Biochemist: How does a nanobody grip a site that combines an exposed strand edge, hydrophobic helix side chains and acidic groups? The target is a RelE/ParE family toxin from a type II toxin-antitoxin system of an Actinomycetota bacterium.

Target: MKVLQTPTFERKYKKLNRNELSLLNEAIDAVIDNPQIGELKRGDLGDIRVYKARTGRREVLLAYLSAGNSLKLLDFGSHENFYRGLKRRLR

Starting nanobody: QVQLQESGGGLVQAGGSLRLSCAASGSIIIIYAMGWYRQAPGKEREFVATIKRNGNTEYADSVKGRFTISRDNAKNTVYLQMNSLKPEDTAVYYCAVLAYDFGGGNVLSDYWGQGTQVTVSS

Predicted structure:
């Protein structure tokens, strides 16, 4: 399986603290294990899937594309700002 | 870059045991999966066992119940405990890892060790 990332994903990933990084890496693991685990978003977001990972009070949303034997990690974030930013970049 | 170093191979009598080790080193690495493959002379390389960062394991049917894979995430090291060894287990055993690399467009990269010989005599 080929796993790619966007420049946005790369830049934001590098800025995470250890707790945020741990949760995001668990989300990435889960998506690689099962690319269909994320909810397919219809309408404005096209074929993008979003997976929510939680631990206690923390959560992260992970946006990705899955096609054939490849994944593309698009973005991640908290629920409040995530969809707003995602729609803006993808339009 | 990730470098892999296997150790623990050797010659053992049938019914014996060996423990293989493979240490991964390199700049800032997060390893999604570690595993072992083997290749006997004249045969294709075959899957033996894998272990994911969350501890989930998978084994080839031919080694289930005899081999145990484990990992030490703090040391980036994977182990293969091989018990009840048989002559058909004779092969070069290769360590393999899938590591995250967020320094570029490709996130997952495969790395392979140089291999360690395991020989099981009758």
């Amino acid at each position: 399986m080929k796993v790619l990332q966007t420049p946005t994903f790369e830049r934001k990933y590098k800025k995470l603290n250890r707790n945020e990084l741990s949760l995001l890496n668990e989300a990435i693991d889960a998506v690689i294990d099962n690319p269909q685990i994320g909810e397919l978003k219809r309408g404005d977001l096209g074929d993008i899937r979003v997976y929510k990972a939680r631990t206690g009070r923390r959560e992260v949303l992970l946006a990705y594309l899955s096609a054939g034997n490849s994944l593309k990690l698009l973005d991640f974030g908290s629920h409040e700002n995530f969809y707003r930013g995602l729609k803006r970049r993808l339009r | 870059q990730v470098q892999l170093q296997e150790s623990g191979g050797g010659l053992v009598q049938a019914g014996g045991s060996l423990r293989l080790s493979c240490a991964a080193s390199g700049s800032i690495i997060i390893i999604y999966a570690m595993g072992w493959y083997r290749q006997a002379p004249g045969k294709e390389r075959e899957f033996v066992a894998t272990i994911k960062r969350n501890g989930n394991t998978e084994y080839a049917d031919s080694v289930k119940g005899r081999f145990t894979i484990s990992r030490d995430n703090a040391k980036n090291t994977v182990y293969l405990q091989m018990n009840s060894l048989k002559p058909e287990d004779t092969a070069v055993y290769y360590c393999a890892v899938l590591a995250y690399d967020f320094g570029g467009g490709n996130v997952l990269s495969d790395y392979w060790g140089q291999g360690t010989q395991v020989t099981v005599s009758s």

Structural biologist: It has to reconcile backbone pairing, nonpolar packing and charge. Every structure and outcome here is computed, with nothing measured. Numbering runs sequentially along each chain, without an antibody scheme.

Biochemist: What does Y32H/Y100L/G105S do to the nanobody?

Structural biologist: Tyr32 in CDR1 lies against target Asp29, Ile32 and Asp33, hydrogen-bonding to Asp33. In CDR3, Tyr100 contacts target Ile28 and Ile32 and bonds to Asp29, while Gly105 skims the strand. The trio is predicted to improve binding and is carried forward. His32 bonds to both aspartates, Leu100 rests on Ile32, and Ser105 pairs backbones with target Gln5. The new bonds may outweigh lost packing, though no single substitution can be credited.

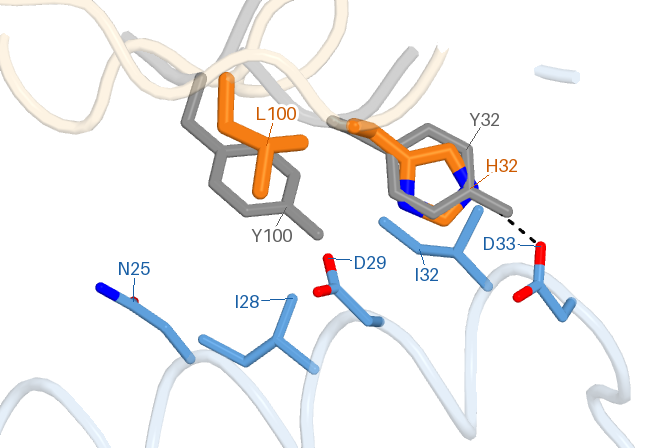
Y32H and Y100L near target Asp29, Ile32 and Asp33, with old side chains gray, new ones orange and target residues blue. Throughout, dashed lines are the polar contacts of just the one model drawn; some don't hold up in repeat predictions, and the text doesn't count them.

Biochemist: And V107I/L108Y on that design?

Structural biologist: In CDR3, Val107 pairs backbones with target Val3 and packs along Val3, Leu4 and Gln5; Leu108 also touches Val3. This variant is predicted to impair binding sharply. No reliable pose emerges, perhaps because the extra bulk crowds the strand.

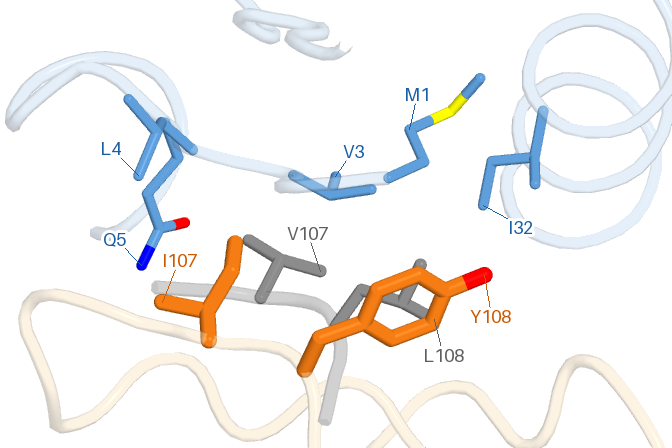
V107I and L108Y beside target Val3, Leu4 and Gln5.

Biochemist: What about H32R/F102M?

Structural biologist: His32 bridges the target aspartates. Phe102, in CDR3, nestles against target Phe9, Tyr13 and Ile28, its backbone bonded to Gln5. The pair is predicted to diminish binding greatly. Arg32 forms salt bridges with both aspartates, but the nanobody's Lys52 loses its own to Asp33. Met102 keeps the same neighbors. Competing cations or the missing aromatic ring could be responsible.

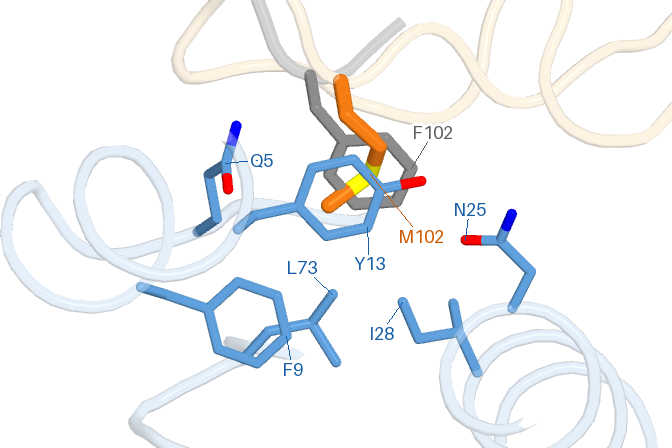
F102M among target Phe9, Tyr13 and Ile28.

Biochemist: How does G104P/D110E fare?

Structural biologist: Within CDR3, Gly104 bonds through its backbone to target Gln5, and Asp110 has no lasting target contact. The change is predicted to impair binding severely, leaving no trustworthy pose. Proline restricts the backbone and lacks an amide hydrogen, so it is the likelier, though unproven, cause.

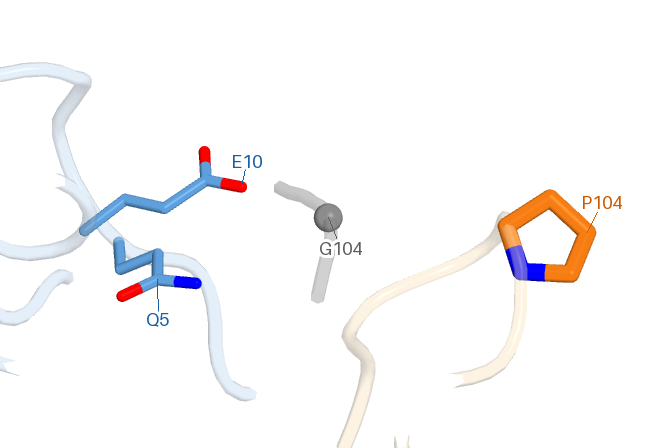
G104P near target Gln5 and Glu10, with the variant overlaid on the earlier design's pose.

Biochemist: And H32F/K52R?

Structural biologist: His32 and CDR2's Lys52 both engage target Asp33. Replacing them is predicted to diminish binding steeply. The nanobody cannot be placed with confidence. Phenylalanine cannot supply histidine's hydrogen bonds, and arginine may fit differently from lysine.

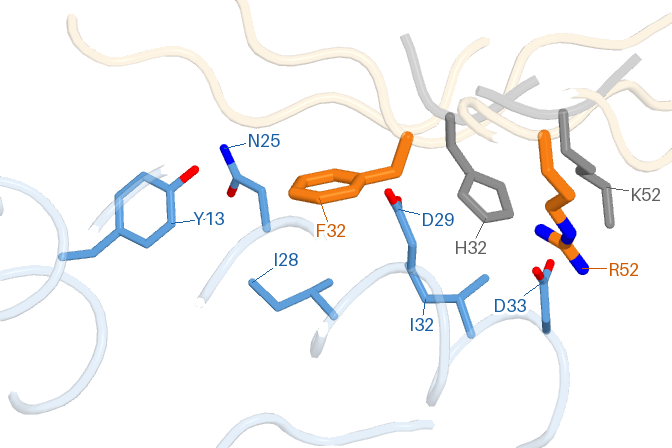
H32F and K52R near target Asp29, Ile32 and Asp33.

Biochemist: What happens with H32R/N106S/D110Q?

Structural biologist: His32 holds the aspartates, CDR3's Asn106 grazes target Val3 and Leu4, and Asp110 has no steady partner. This combination is predicted to impair binding heavily, with no dependable pose. Suspicion falls on Arg32 again, but it isn't isolated.

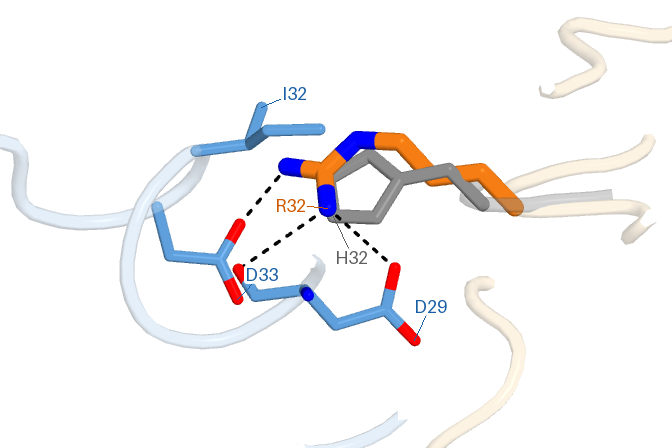
H32R beside target Asp29, Ile32 and Asp33.

Biochemist: What about G103S alone?

Structural biologist: Gly103 in CDR3 only brushes target Gln5 and Glu10. Serine is predicted to boost binding, and this becomes the best design so far. The contacts are unchanged and don't explain the gain; serine might reduce the loop's flexibility.

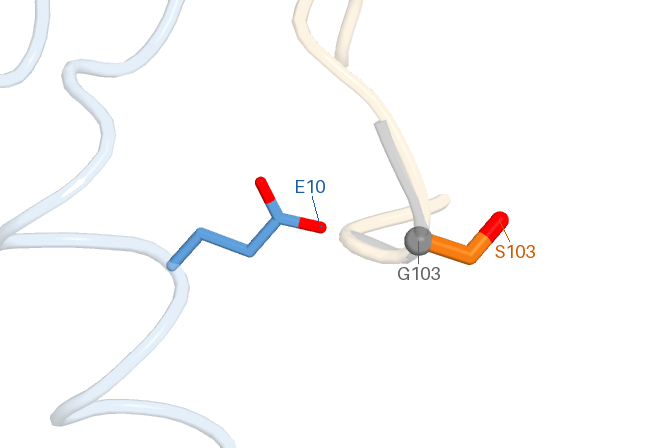
G103S near target Glu10.

Biochemist: With Ser103 in place, what does G104K/N106D do?

Structural biologist: Gly104 bonds to target Gln5, and Asn106 is barely in contact. The variant is predicted to diminish binding. Lys104 keeps the bond, Asp106 packs against target Leu4, and Phe102 reaches target Leu73, but Val107 loses Leu4. The loop may sit less comfortably.

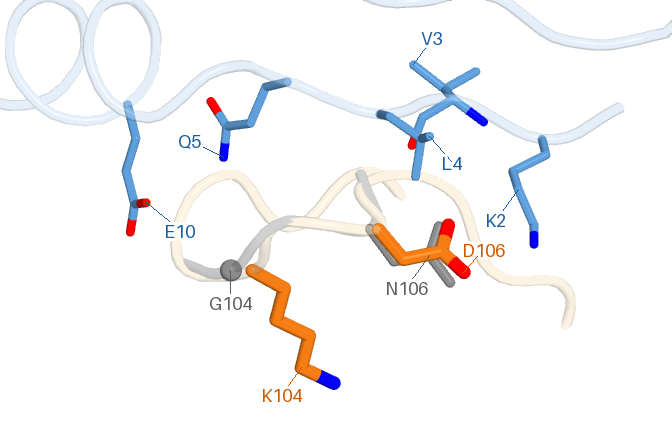
G104K and N106D near target Leu4, Gln5 and Glu10.

Biochemist: And N106D/L108Y?

Structural biologist: Asn106 skims the strand, while Leu108 leans on target Val3. Together the substitutions are predicted to impair binding. Asp106 meets target Leu4, and Tyr108 spreads over Met1, Val3 and Ile32, so the contacts offer no clear reason.

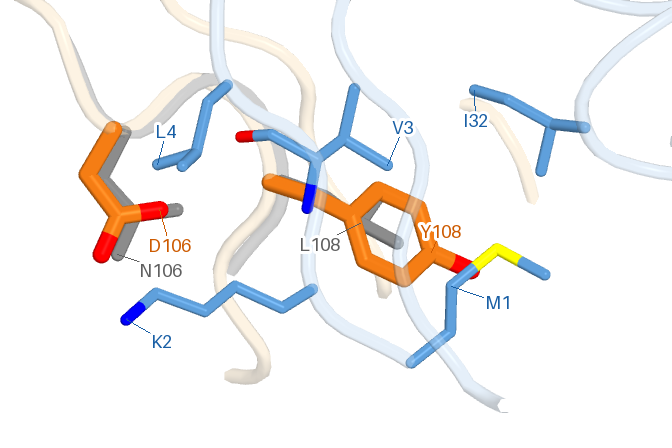
N106D and L108Y near target Met1, Val3, Leu4 and Ile32.

Biochemist: What does L108Y do by itself?

Structural biologist: Leu108's only partner is target Val3. On its own, tyrosine is predicted to diminish binding. It again adds target Met1 and Ile32, which suggests that covering more surface doesn't ensure a better fit.

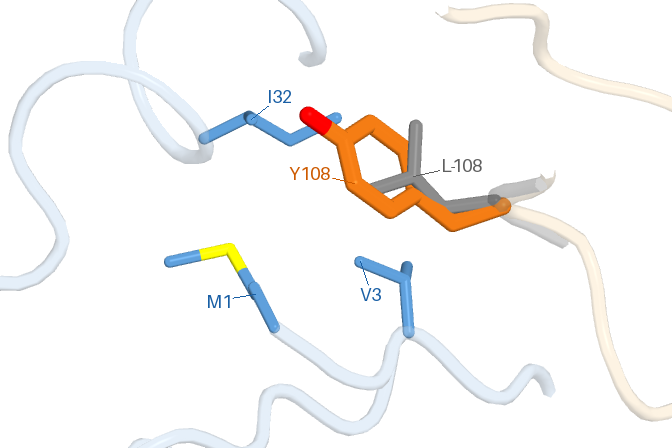
L108Y beside target Met1, Val3 and Ile32.

Biochemist: And V107T?

Structural biologist: Val107 pairs with the target strand and packs along it. Threonine is predicted to impair binding drastically, and no convincing pose remains. The shapes are similar, so trading a methyl for a hydroxyl probably spoils a nonpolar contact.

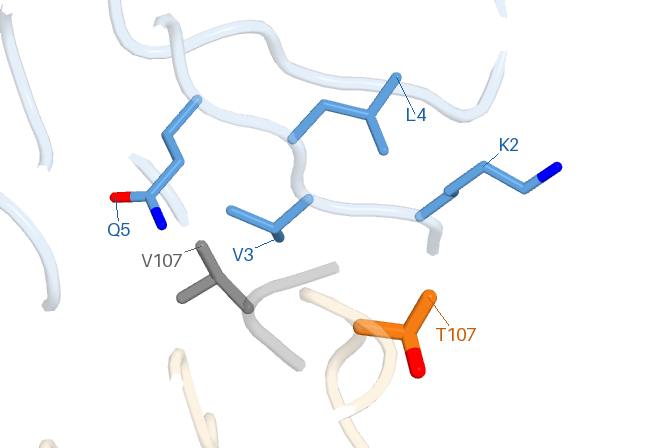
V107T against target Val3, Leu4 and Gln5.

Biochemist: What about R53E?

Structural biologist: Arg53 in CDR2 forms a salt bridge with target Asp29 and bonds to the backbone of Asn25. Reversing the charge is predicted to diminish binding profoundly. There is no credible pose, presumably because glutamate forfeits both interactions and repels Asp29.

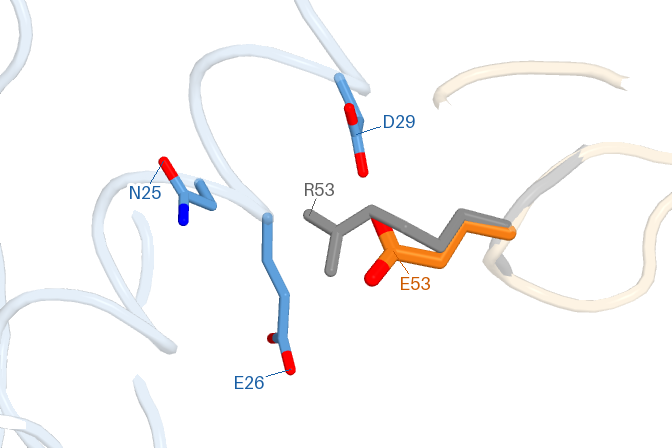
R53E near target Asn25, Glu26 and Asp29, with the variant superimposed on the earlier design's pose.

Biochemist: How about G104R?

Structural biologist: Gly104 contributes its backbone bond to target Gln5. Arginine here is predicted to impair binding. The bond survives, and neighboring residues gain contacts with target Met1, Leu4 and Leu73, but Val107 loses Leu4, as it does with Lys104. Glycine may allow a loop shape that larger residues disturb.

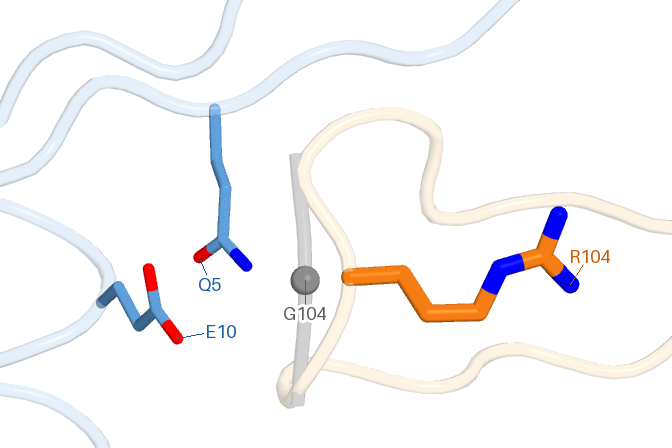
G104R near target Gln5 and Glu10.

Biochemist: And G104K/N106D/L108Y together?

Structural biologist: Gly104 bonds to target Gln5, Asn106 grazes the strand and Leu108 touches Val3. The set is predicted to diminish binding. Asp106, Tyr108 and Phe102 gain their extra packing, while Val107 again loses target Leu4. The substitutions apparently don't compensate for one another.

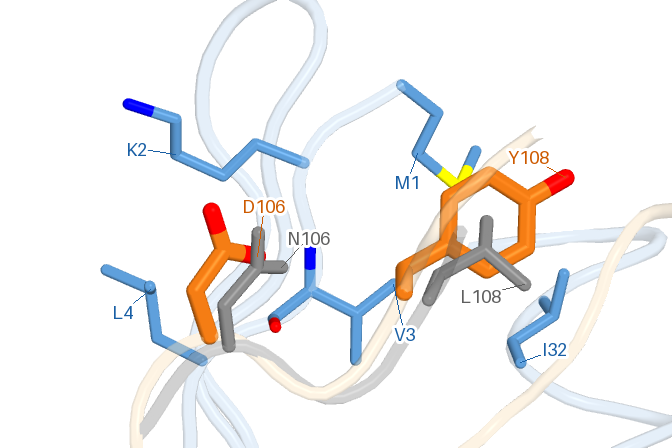
N106D and L108Y beside target Met1, Val3, Leu4 and Ile32.

Biochemist: What does N106Q/L108R do?

Structural biologist: Asn106 hardly meets the target, and Leu108 offers only packing on Val3. This pair is predicted to boost binding, making it the best design so far. Gln106 packs against target Leu4. Arg108 keeps the Val3 contact, pairs backbones with it, and bonds to the backbone of target Met1. Longer strand pairing is a plausible reason, although the two substitutions aren't separated.

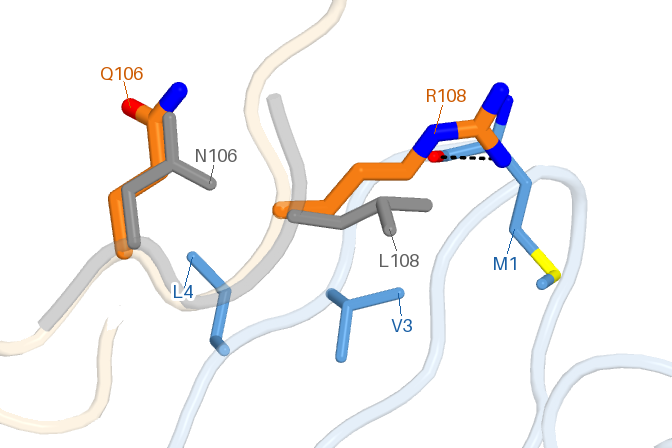
N106Q and L108R along target Met1, Val3 and Leu4.

Biochemist: From there, what about F102L/Q106D?

Structural biologist: Phe102 sits against target Gln5, Phe9, Tyr13 and Ile28, and Gln106 against Leu4. The variant is predicted to impair binding greatly. Leu102 retains those partners, but Asp106 barely reaches the strand and Arg108 loses its backbone pairing with Val3. Poorer filling or a loosened strand could explain it.

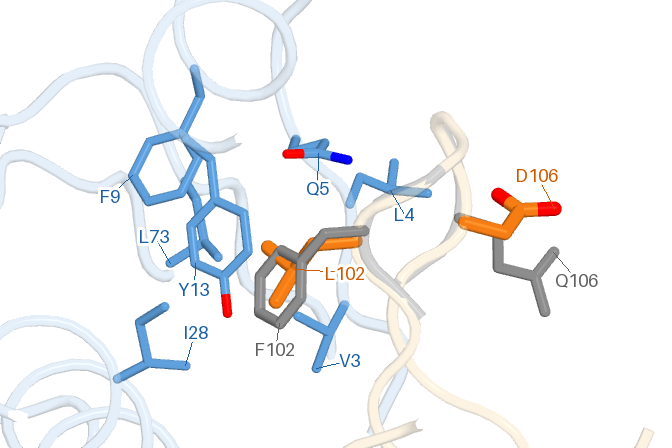
F102L and Q106D near target Leu4, Phe9, Tyr13 and Ile28.

Biochemist: And H32R/V107I/R108L?

Structural biologist: His32 bonds to the target aspartates, while Val107 and Arg108 pair with the strand. These changes are predicted to diminish binding sharply. Arg32 bridges both aspartates as Lys52 again loses Asp33. Ile107 lets go of target Leu4, and Leu108 lacks arginine's hydrogen bonds. New packing elsewhere seems unable to offset those losses.

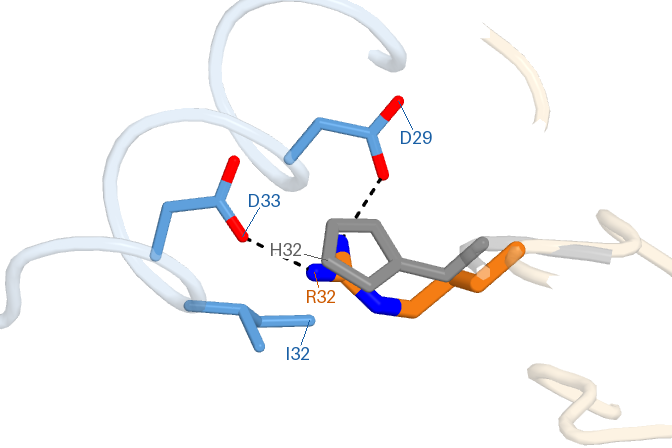
H32R near target Asp29, Ile32 and Asp33.

Biochemist: Which design is best overall?

Structural biologist: The one carrying Y32H/Y100L/G103S/G105S/N106Q/L108R. It is predicted to improve binding greatly over the start, with a confidently modelled interface.

Final nanobody: QVQLQESGGGLVQAGGSLRLSCAASGSIIIIHAMGWYRQAPGKEREFVATIKRNGNTEYADSVKGRFTISRDNAKNTVYLQMNSLKPEDTAVYYCAVLALDFSGSQVRSDYWGQGTQVTVSS

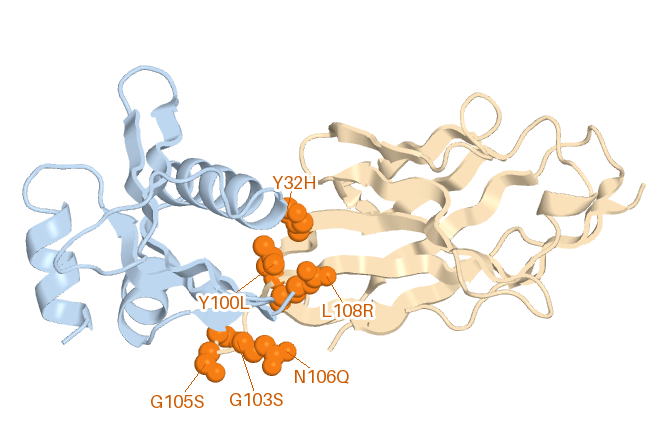
The final complex, with the target pale blue, the nanobody pale orange and side chains that differ from the start as orange spheres.

Biochemist: So what does this target want from a binder?

Structural biologist: At target Asp29 and Asp33, the predictions favor His32 for hydrogen bonding, with Lys52 and Arg53 for salt bridges. On the hydrophobic helix surfaces they favor Leu100 against target Ile32 and aromatic Phe102 against Phe9, Tyr13 and Ile28. Along the target strand they favor backbone bonding supported by small Ser103, Gly104 and Ser105, neutral Gln106, compact nonpolar Val107 and hydrogen-bonding Arg108.

Single substitutions argue against glutamate at nanobody position 53, arginine at 104, threonine at 107 and tyrosine at 108. Arg32, Asp106, Ile107 and replacements for Phe102 also look unfavorable, though only in combinations. Extra packing alone is a poor guide to predicted binding here.